Q: The target is the bacterial mitomycin resistance protein: MKKATTASDAIHLEQIPNIGKSVANDLRLIGITKPIQLRGKDPLKLYQKINIVTRTHHDPCLLDTFMAAVDFMNGGRPKPWWKFTERRKGIR

The starting minibinder is: GPSVEELEERAAEIISRGSRFDKEELKEVFEELFRRKGVSGAFSDYLEELVEETADAVAFAENLKAAIEYYADEIGAEVARRLARRVEAAV

Co-folded model of the target and the binder:
């Protein structure tokens, strides 16, 4: 599936940079089925919700991926998830 | 199925073939290796995207190296360093 370059081009979850089959399935588990639903969302709350629903403490790459996805849907340019590690570590 | 050690050796072998290594074969090996180390499916999703969206060999290697280094704590610092170095040397 071809990746979107802007938020307005993203109709399916898997078009969001860093989001493929696995993460899209995770998002669907917590009721997010379309990219537009990520606009304005809190990535940490998405991550916490996934951990609760799956009864799993996922590694931080998933949180970084949600940060990248929300940033993209808020109008940011495509960035790999590992660009958000420093921002994540600043959360207190 | 293959052991974690066999997967590491397989990855190293594929990378050692130089700048023309088979990206799909390497992706499959890395997906299984990282999955066994408990790394989330987000890594697998990124690898698939990288293979599909990155045609430039240098850019592919740079991004793959960065992803490997990100997971050093999970896969072992020495393993990550060895693989990242081989990726860098392959281009």
């Amino acid at each position: 599936m071809k990746k979107a370059t802007t938020a307005s081009d993203a109709i399916h979850l898997e078009q969001i940079p860093n989001i493929g089959k696995s993460v899209a399935n995770d998002l669907r588990l917590i009721g997010i089925t379309k990219p537009i639903q990520l606009r304005g969302k809190d990535p940490l709350k998405l991550y916490q919700k996934i951990n609760i629903v799956t009864r799993t403490h996922h590694d931080p790459c998933l949180l970084d991926t949600f940060m990248a996805a929300v940033d993209f849907m808020n109008g940011g340019r495509p960035k790999p998830w590992w660009k958000f590690t420093e921002r994540r570590k600043g959360i207190r | 199925g293959p052991s974690v050690e066999e997967l590491e050796e397989r990855a190293a072998e594929i990378i050692s073939r130089g700048s023309r290594f088979d990206k799909e074969e390497l992706k499959e090996v890395f997906e299984e290796l990282f999955r066994r180390k408990g790394v989330s499916g987000a890594f697998s999703d990124y690898l698939e995207e990288l293979v599909e969206e990155t045609a430039d060999a240098v850019a592919f290697a740079e991004n793959l190296k960065a992803a490997i280094e990100y997971y050093a704590d999970e896969i072992g610092a020495e393993v990550a360093r060895r693989l990242a170095r081989r990726v860098e040397a392959a281009v």

A: All structures and binding outcomes here are computed rather than measured.

Q: Would the binder's Ala67→Met variant be a stronger or weaker candidate?

A: Stronger, by prediction, so it becomes the current lead. In helix 4, alanine only grazes target Trp81, while methionine brushes Trp82 too. A longer nonpolar side chain plausibly suits these aromatic rings, though contact remains light.

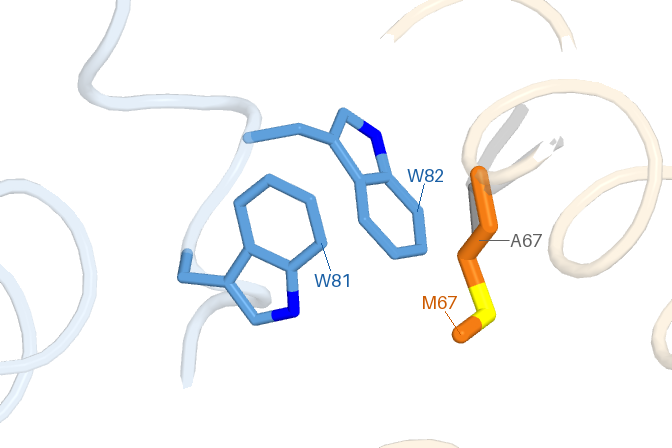
Ala67→Met beside target Trp81 and Trp82, with the old side chain gray, the new one orange and target residues blue. Throughout, dashed lines are the polar contacts of just the one model drawn; the discussion ignores those that don't recur across predictions.

Q: Is binding impaired by Ala66→Gly + Tyr70→Ala?

A: Not at all; predicted binding is greatly enhanced, and both mutations are kept. Gly66 eases off target Trp82. Ala70 gives up tyrosine's contact with target Cys61 and hydrogen bonds to Asp64 and Arg88, but still meets Trp81 and Thr85 and gains a backbone hydrogen bond to Lys89. Less bulk may let helix 4 settle better, though neither mutation can be credited alone.

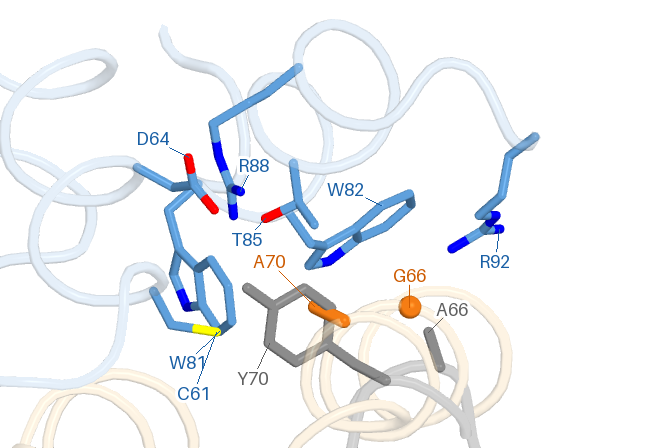
Ala66→Gly + Tyr70→Ala with target Cys61, Asp64, Trp81, Trp82, Thr85, Arg88 and Arg92.

Q: Will Phe43→Pro let the binder engage more strongly?

A: No, far less strongly in the prediction, which finds no reliable binding arrangement. The current lead stays. Phe43, in helix 3, has no stable target contact, so lost contacts don't explain this.

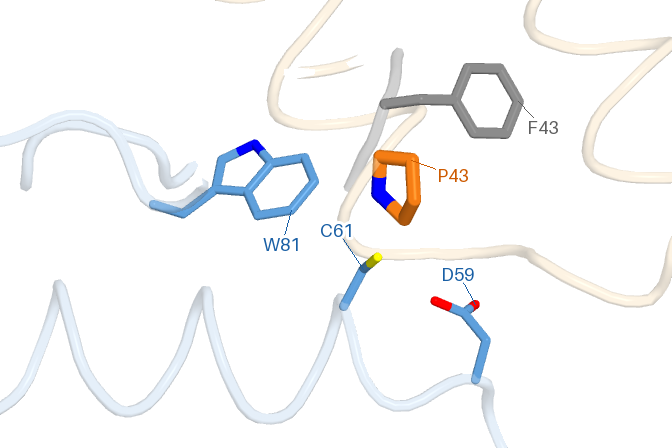
Phe43→Pro, overlaid on the earlier design's pose, with target Asp59, Cys61 and Trp81.

Q: How does Gly66→Ala + Ala89→Ser change binding?

A: It severely erodes predicted binding, leaving the placement uncertain, and is dropped. Binder Gly66 skims target Trp82, while binder Ala89, in helix 5, makes no steady contact. The added methyl might crowd the tryptophan, or serine might weaken the helix.

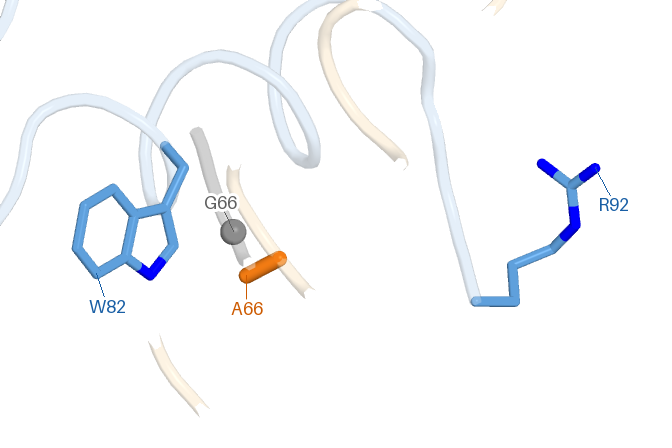
Gly66→Ala with target Trp82 and Arg92.

Q: Does Ile14→Leu + Asn63→Gln + Asp73→Glu strengthen the binder's hold?

A: No, predicted binding gets weaker, so none is kept. In helix 4, Asn63 rests against target Trp82 and makes a backbone hydrogen bond to it, whereas glutamine only brushes Pro80 and Trp82. Glu73 preserves the salt bridge to target Lys89, and position 14, in helix 1, stays off the interface. Any of the three could be responsible.

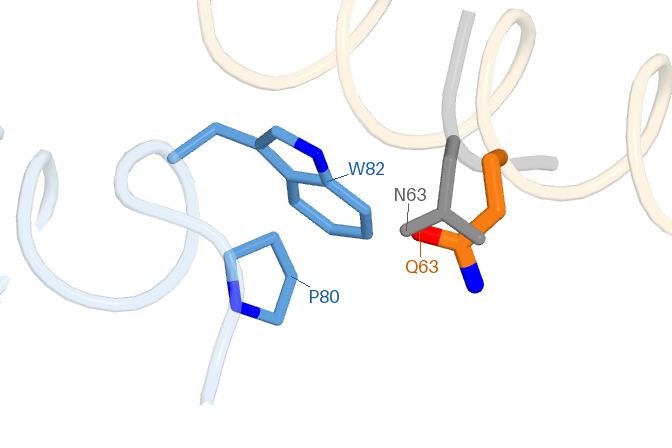
Asn63→Gln with target Pro80 and Trp82.

Q: Does Glu49→Leu + Gly66→Pro retain, exceed or fall short of the current lead's binding?

A: It is predicted to fall far short and is discarded. Glu49, in helix 3, forms a salt bridge with target Lys3, lies against Pro17 and hydrogen-bonds to the Asn18 backbone. Leucine, with no charge or polar group, keeps only nonpolar contact with Lys3. Pro66 presses on target Trp82 but may distort helix 4.

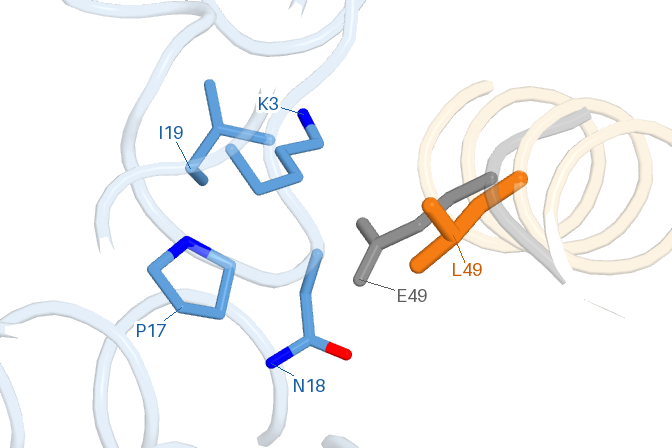
Glu49→Leu with target Lys3, Pro17, Asn18 and Ile19.

Q: Would Val39→Glu + Glu62→Ser make a stronger or weaker candidate?

A: Much weaker, it seems: no dependable complex is predicted, and the current lead stands. Binder loop residue Val39 grazes target Asp59, so glutamate there could be repelled. Glu62, in helix 4, only skims target Trp82, though serine might also make that helix less stable.

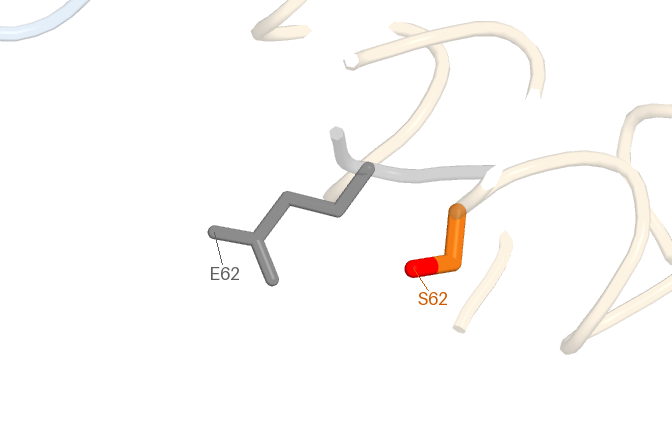
Glu62→Ser, overlaid on the earlier design's pose, with no target residue close enough to draw.

Q: Is binding impaired by Asn63→Gln + Tyr71→Met + Asp73→Glu?

A: No, predicted binding improves, and all three are carried forward. Gln63 again loosens contact with target Trp82, Met71 loses tyrosine's packing against target Cys61 and Trp81, and Glu73 loses the Lys89 salt bridge. Meanwhile binder Phe43 settles against target Asp59, Cys61 and Trp81, perhaps using the room tyrosine leaves. The same mutations at 63 and 73 fared worse alongside Ile14→Leu, which points to Met71 without isolating it.

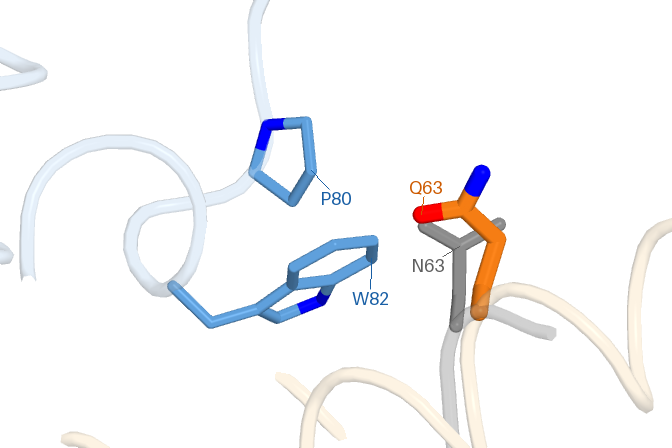
Asn63→Gln with target Pro80 and Trp82.

Q: Will Val39→Leu + Phe43→Pro let the binder engage more strongly?

A: Yes, more strongly as modelled, making this the current lead. Leucine reaches target Asp59 more fully than valine. Pro43 lets go of Asp59 but keeps Cys61 and Trp81, and binder Met71 now meets target Cys61. Proline fared badly here earlier, so its effect appears to depend on its neighbors.

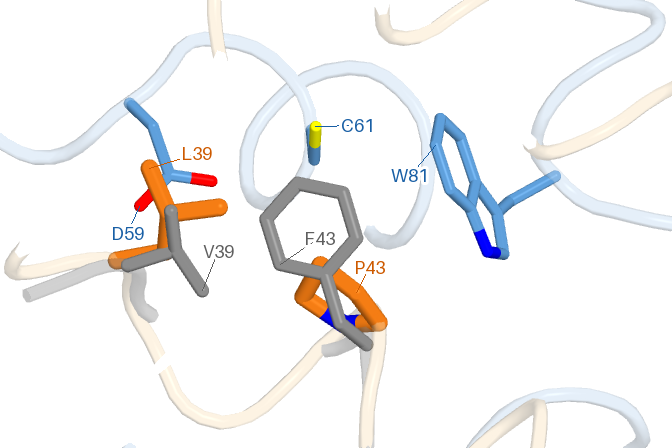
Val39→Leu + Phe43→Pro with target Asp59, Cys61 and Trp81.

Q: What does Ser40→Leu + Gly66→His do to binding?

A: It sharply erodes predicted binding and is set aside. Binder loop residue Ser40 hydrogen-bonds to target Asp59 through both backbone and side chain, and touches Leu62. Leucine, lacking a hydroxyl, keeps only the backbone bond. His66 leans on target Trp82, where its bulk may be unwelcome.

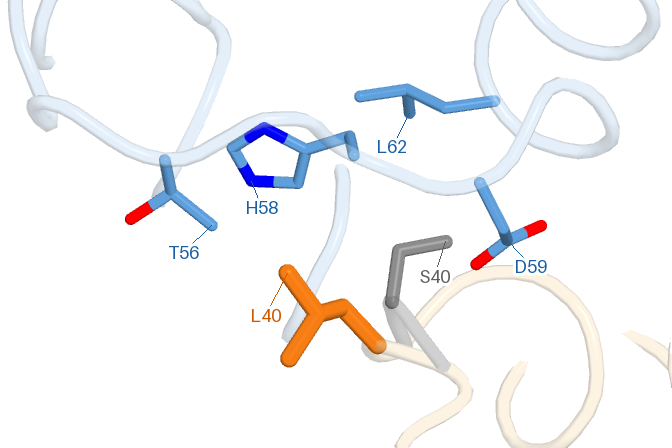
Ser40→Leu with target Thr56, His58, Asp59 and Leu62.

Q: Does Glu74→Ala strengthen the binder's hold?

A: No, predicted binding stays roughly where it was, and Glu74 remains. This helix 4 glutamate lies against target Pro60 and Cys61, while alanine just grazes Cys61. That packing apparently contributes little.

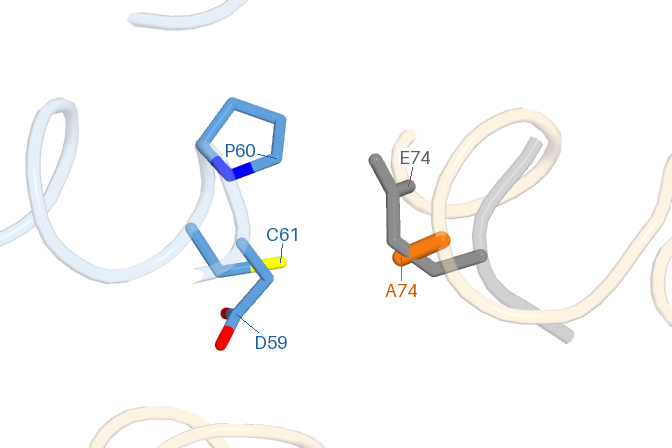
Glu74→Ala with target Asp59, Pro60 and Cys61.

Q: Does Glu49→Arg + Glu73→Trp retain, exceed or fall short of the current lead's binding?

A: It falls far short in the prediction, with no convincing placement, and is dropped. In the current lead, these glutamates form salt bridges with target Lys3 and Lys89, respectively. Arginine sets a positive charge beside Lys3 and tryptophan cannot form a salt bridge, so both pairings are presumably lost.

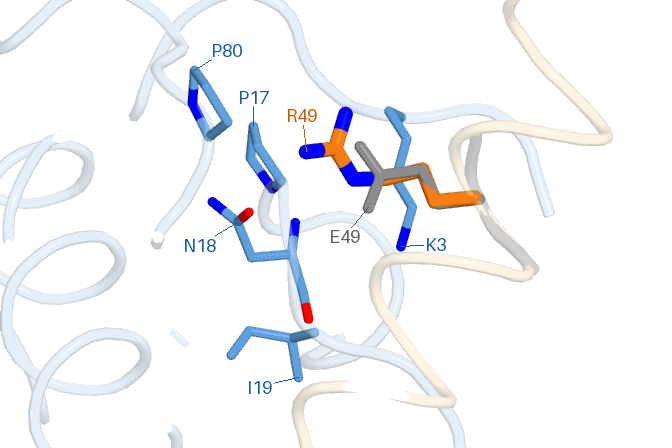
Glu49→Arg, overlaid on the earlier design's pose, with target Lys3, Pro17, Asn18, Ile19 and Pro80.

Q: Would Tyr46→Pro + Glu49→Asp + Glu74→Pro make a stronger or weaker candidate?

A: Far weaker, by prediction, so none is kept. Tyr46, in helix 3, covers target Pro80, Trp81 and Trp82 and hydrogen-bonds to Trp82; proline keeps only Trp81. The shorter Asp49 holds the salt bridge to target Lys3 but misses Pro17 and Asn18. Pro74 merely brushes target Asp59 and Cys61, and both prolines may strain their helices.

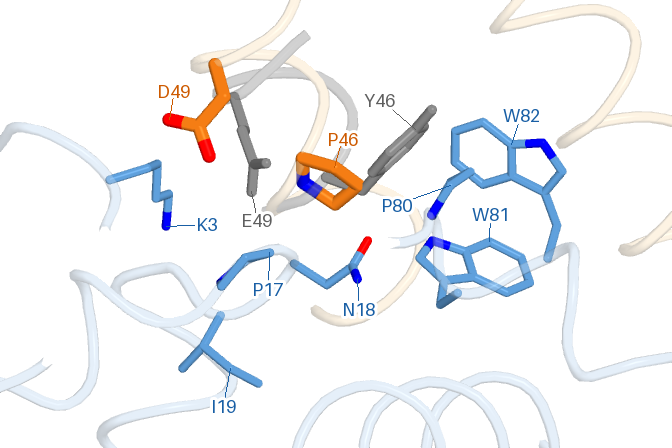
Tyr46→Pro + Glu49→Asp with target Lys3, Pro17, Asn18, Ile19, Pro80, Trp81 and Trp82.

Q: Is binding impaired by Asp22→Asn?

A: No, predicted binding is preserved, and the current lead is unchanged. Neither residue at this binder loop position steadily touches the target, so the charge seems dispensable.

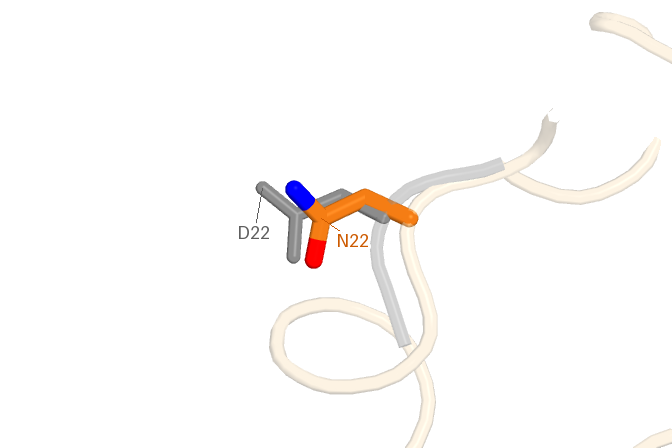
Asp22→Asn, with no target residue close enough to draw.

Q: Will Leu39→Val let the binder engage more strongly?

A: No, about as strongly in the model, and Leu39 stays. Valine makes lighter contact with target Asp59, and binder Ser40 slips off target Leu62. Since undoing the leucine matters so little, Pro43 probably supplied most of that pair's earlier gain.

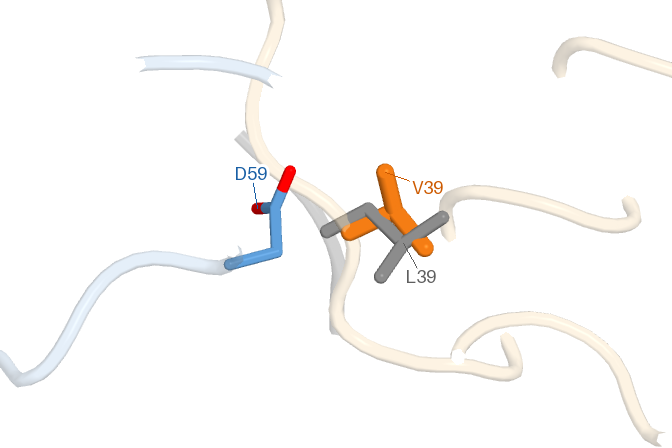
Leu39→Val with target Asp59.

Q: How does Glu53→Trp + Gly66→Tyr change binding?

A: It erodes predicted binding heavily, yielding no trustworthy complex, and is discarded. Glu53, in helix 3, only skims target Lys3, as Gly66 does target Trp82. Large rings may not fit at either site. Every replacement of Gly66 has fared badly, though always alongside another mutation.

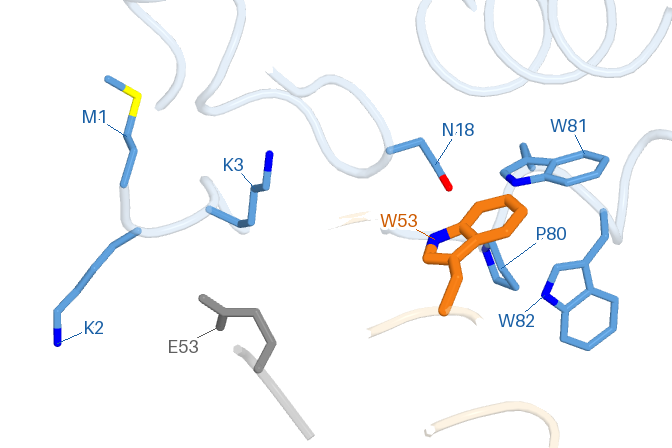
Glu53→Trp, overlaid on the earlier design's pose, with target Met1, Lys2, Lys3, Asn18, Pro80, Trp81 and Trp82.

Q: Does Leu39→Ile + Asp45→Phe + Glu52→Arg strengthen the binder's hold?

A: No, predicted binding gets much weaker, and the current lead stands. Asp45, in helix 3, hydrogen-bonds to the backbone of target Gly20, Ser22 and Val23, where a target helix begins and a negative charge is typically welcome. Phenylalanine trades these bonds for packing against target Lys3, Asn18, Ile19 and Gly20. Ile39 still meets target Asp59 and position 52 stays off the interface, so losing Asp45 is the likeliest cause.

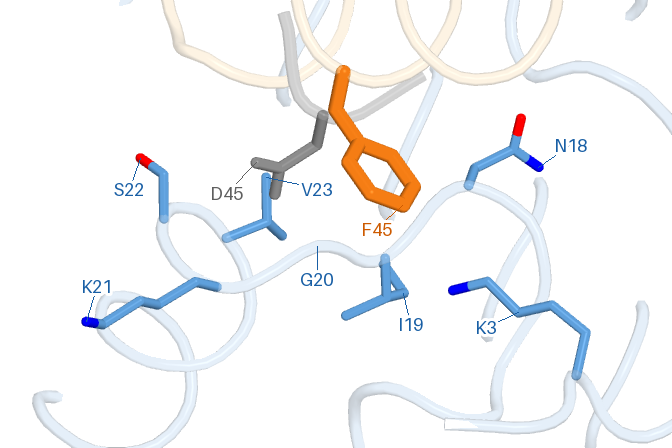
Asp45→Phe with target Lys3, Asn18, Ile19, Gly20, Lys21, Ser22 and Val23.

Q: Which design is best overall?

A: The one carrying Val39→Leu + Phe43→Pro + Asn63→Gln + Ala66→Gly + Ala67→Met + Tyr70→Ala + Tyr71→Met + Asp73→Glu, predicted to bind far better than the start: GPSVEELEERAAEIISRGSRFDKEELKEVFEELFRRKGLSGAPSDYLEELVEETADAVAFAEQLKGMIEAMAEEIGAEVARRLARRVEAAV

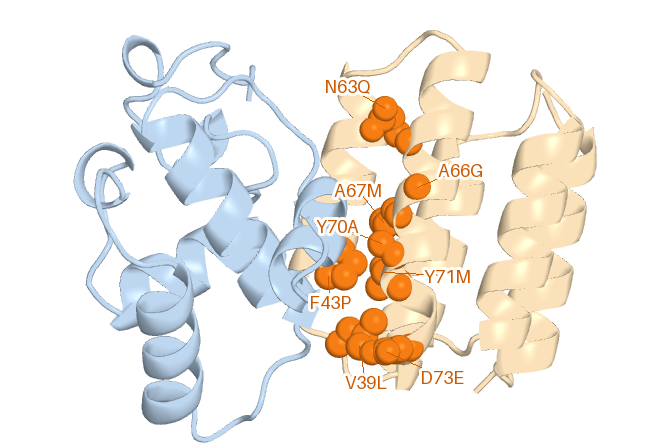
The final complex, with the target pale blue, the binder pale orange and side chains that differ from the start as orange spheres.

Q: What does this target want from a binder?

A: The predictions favor polar anchors around a closely fitted nonpolar patch. The binder's anchors are a small hydroxyl at Ser40 for target Asp59, a carboxylate at Asp45 for the backbone of target Gly20, Ser22 and Val23, and a long acidic side chain at Glu49 for target Lys3 and Asn18. Binder Glu73 pairs with target Lys89, though less consistently.

Against target Cys61, Trp81 and Trp82, they favor an aromatic Tyr46, flexible Met67 and Met71, small Gly66 and Ala70, and Pro43 once its neighbors suit it. Binder positions 22 and 74 tolerate the milder changes tried, and 39 accepts valine or leucine.

They disfavor stripping the anchors of their polar groups, putting like charges near target Lys3 or Asp59, enlarging binder position 66, and placing proline at 46, 66 or 74. These warnings come from combined mutations, so each one's individual cost remains uncertain.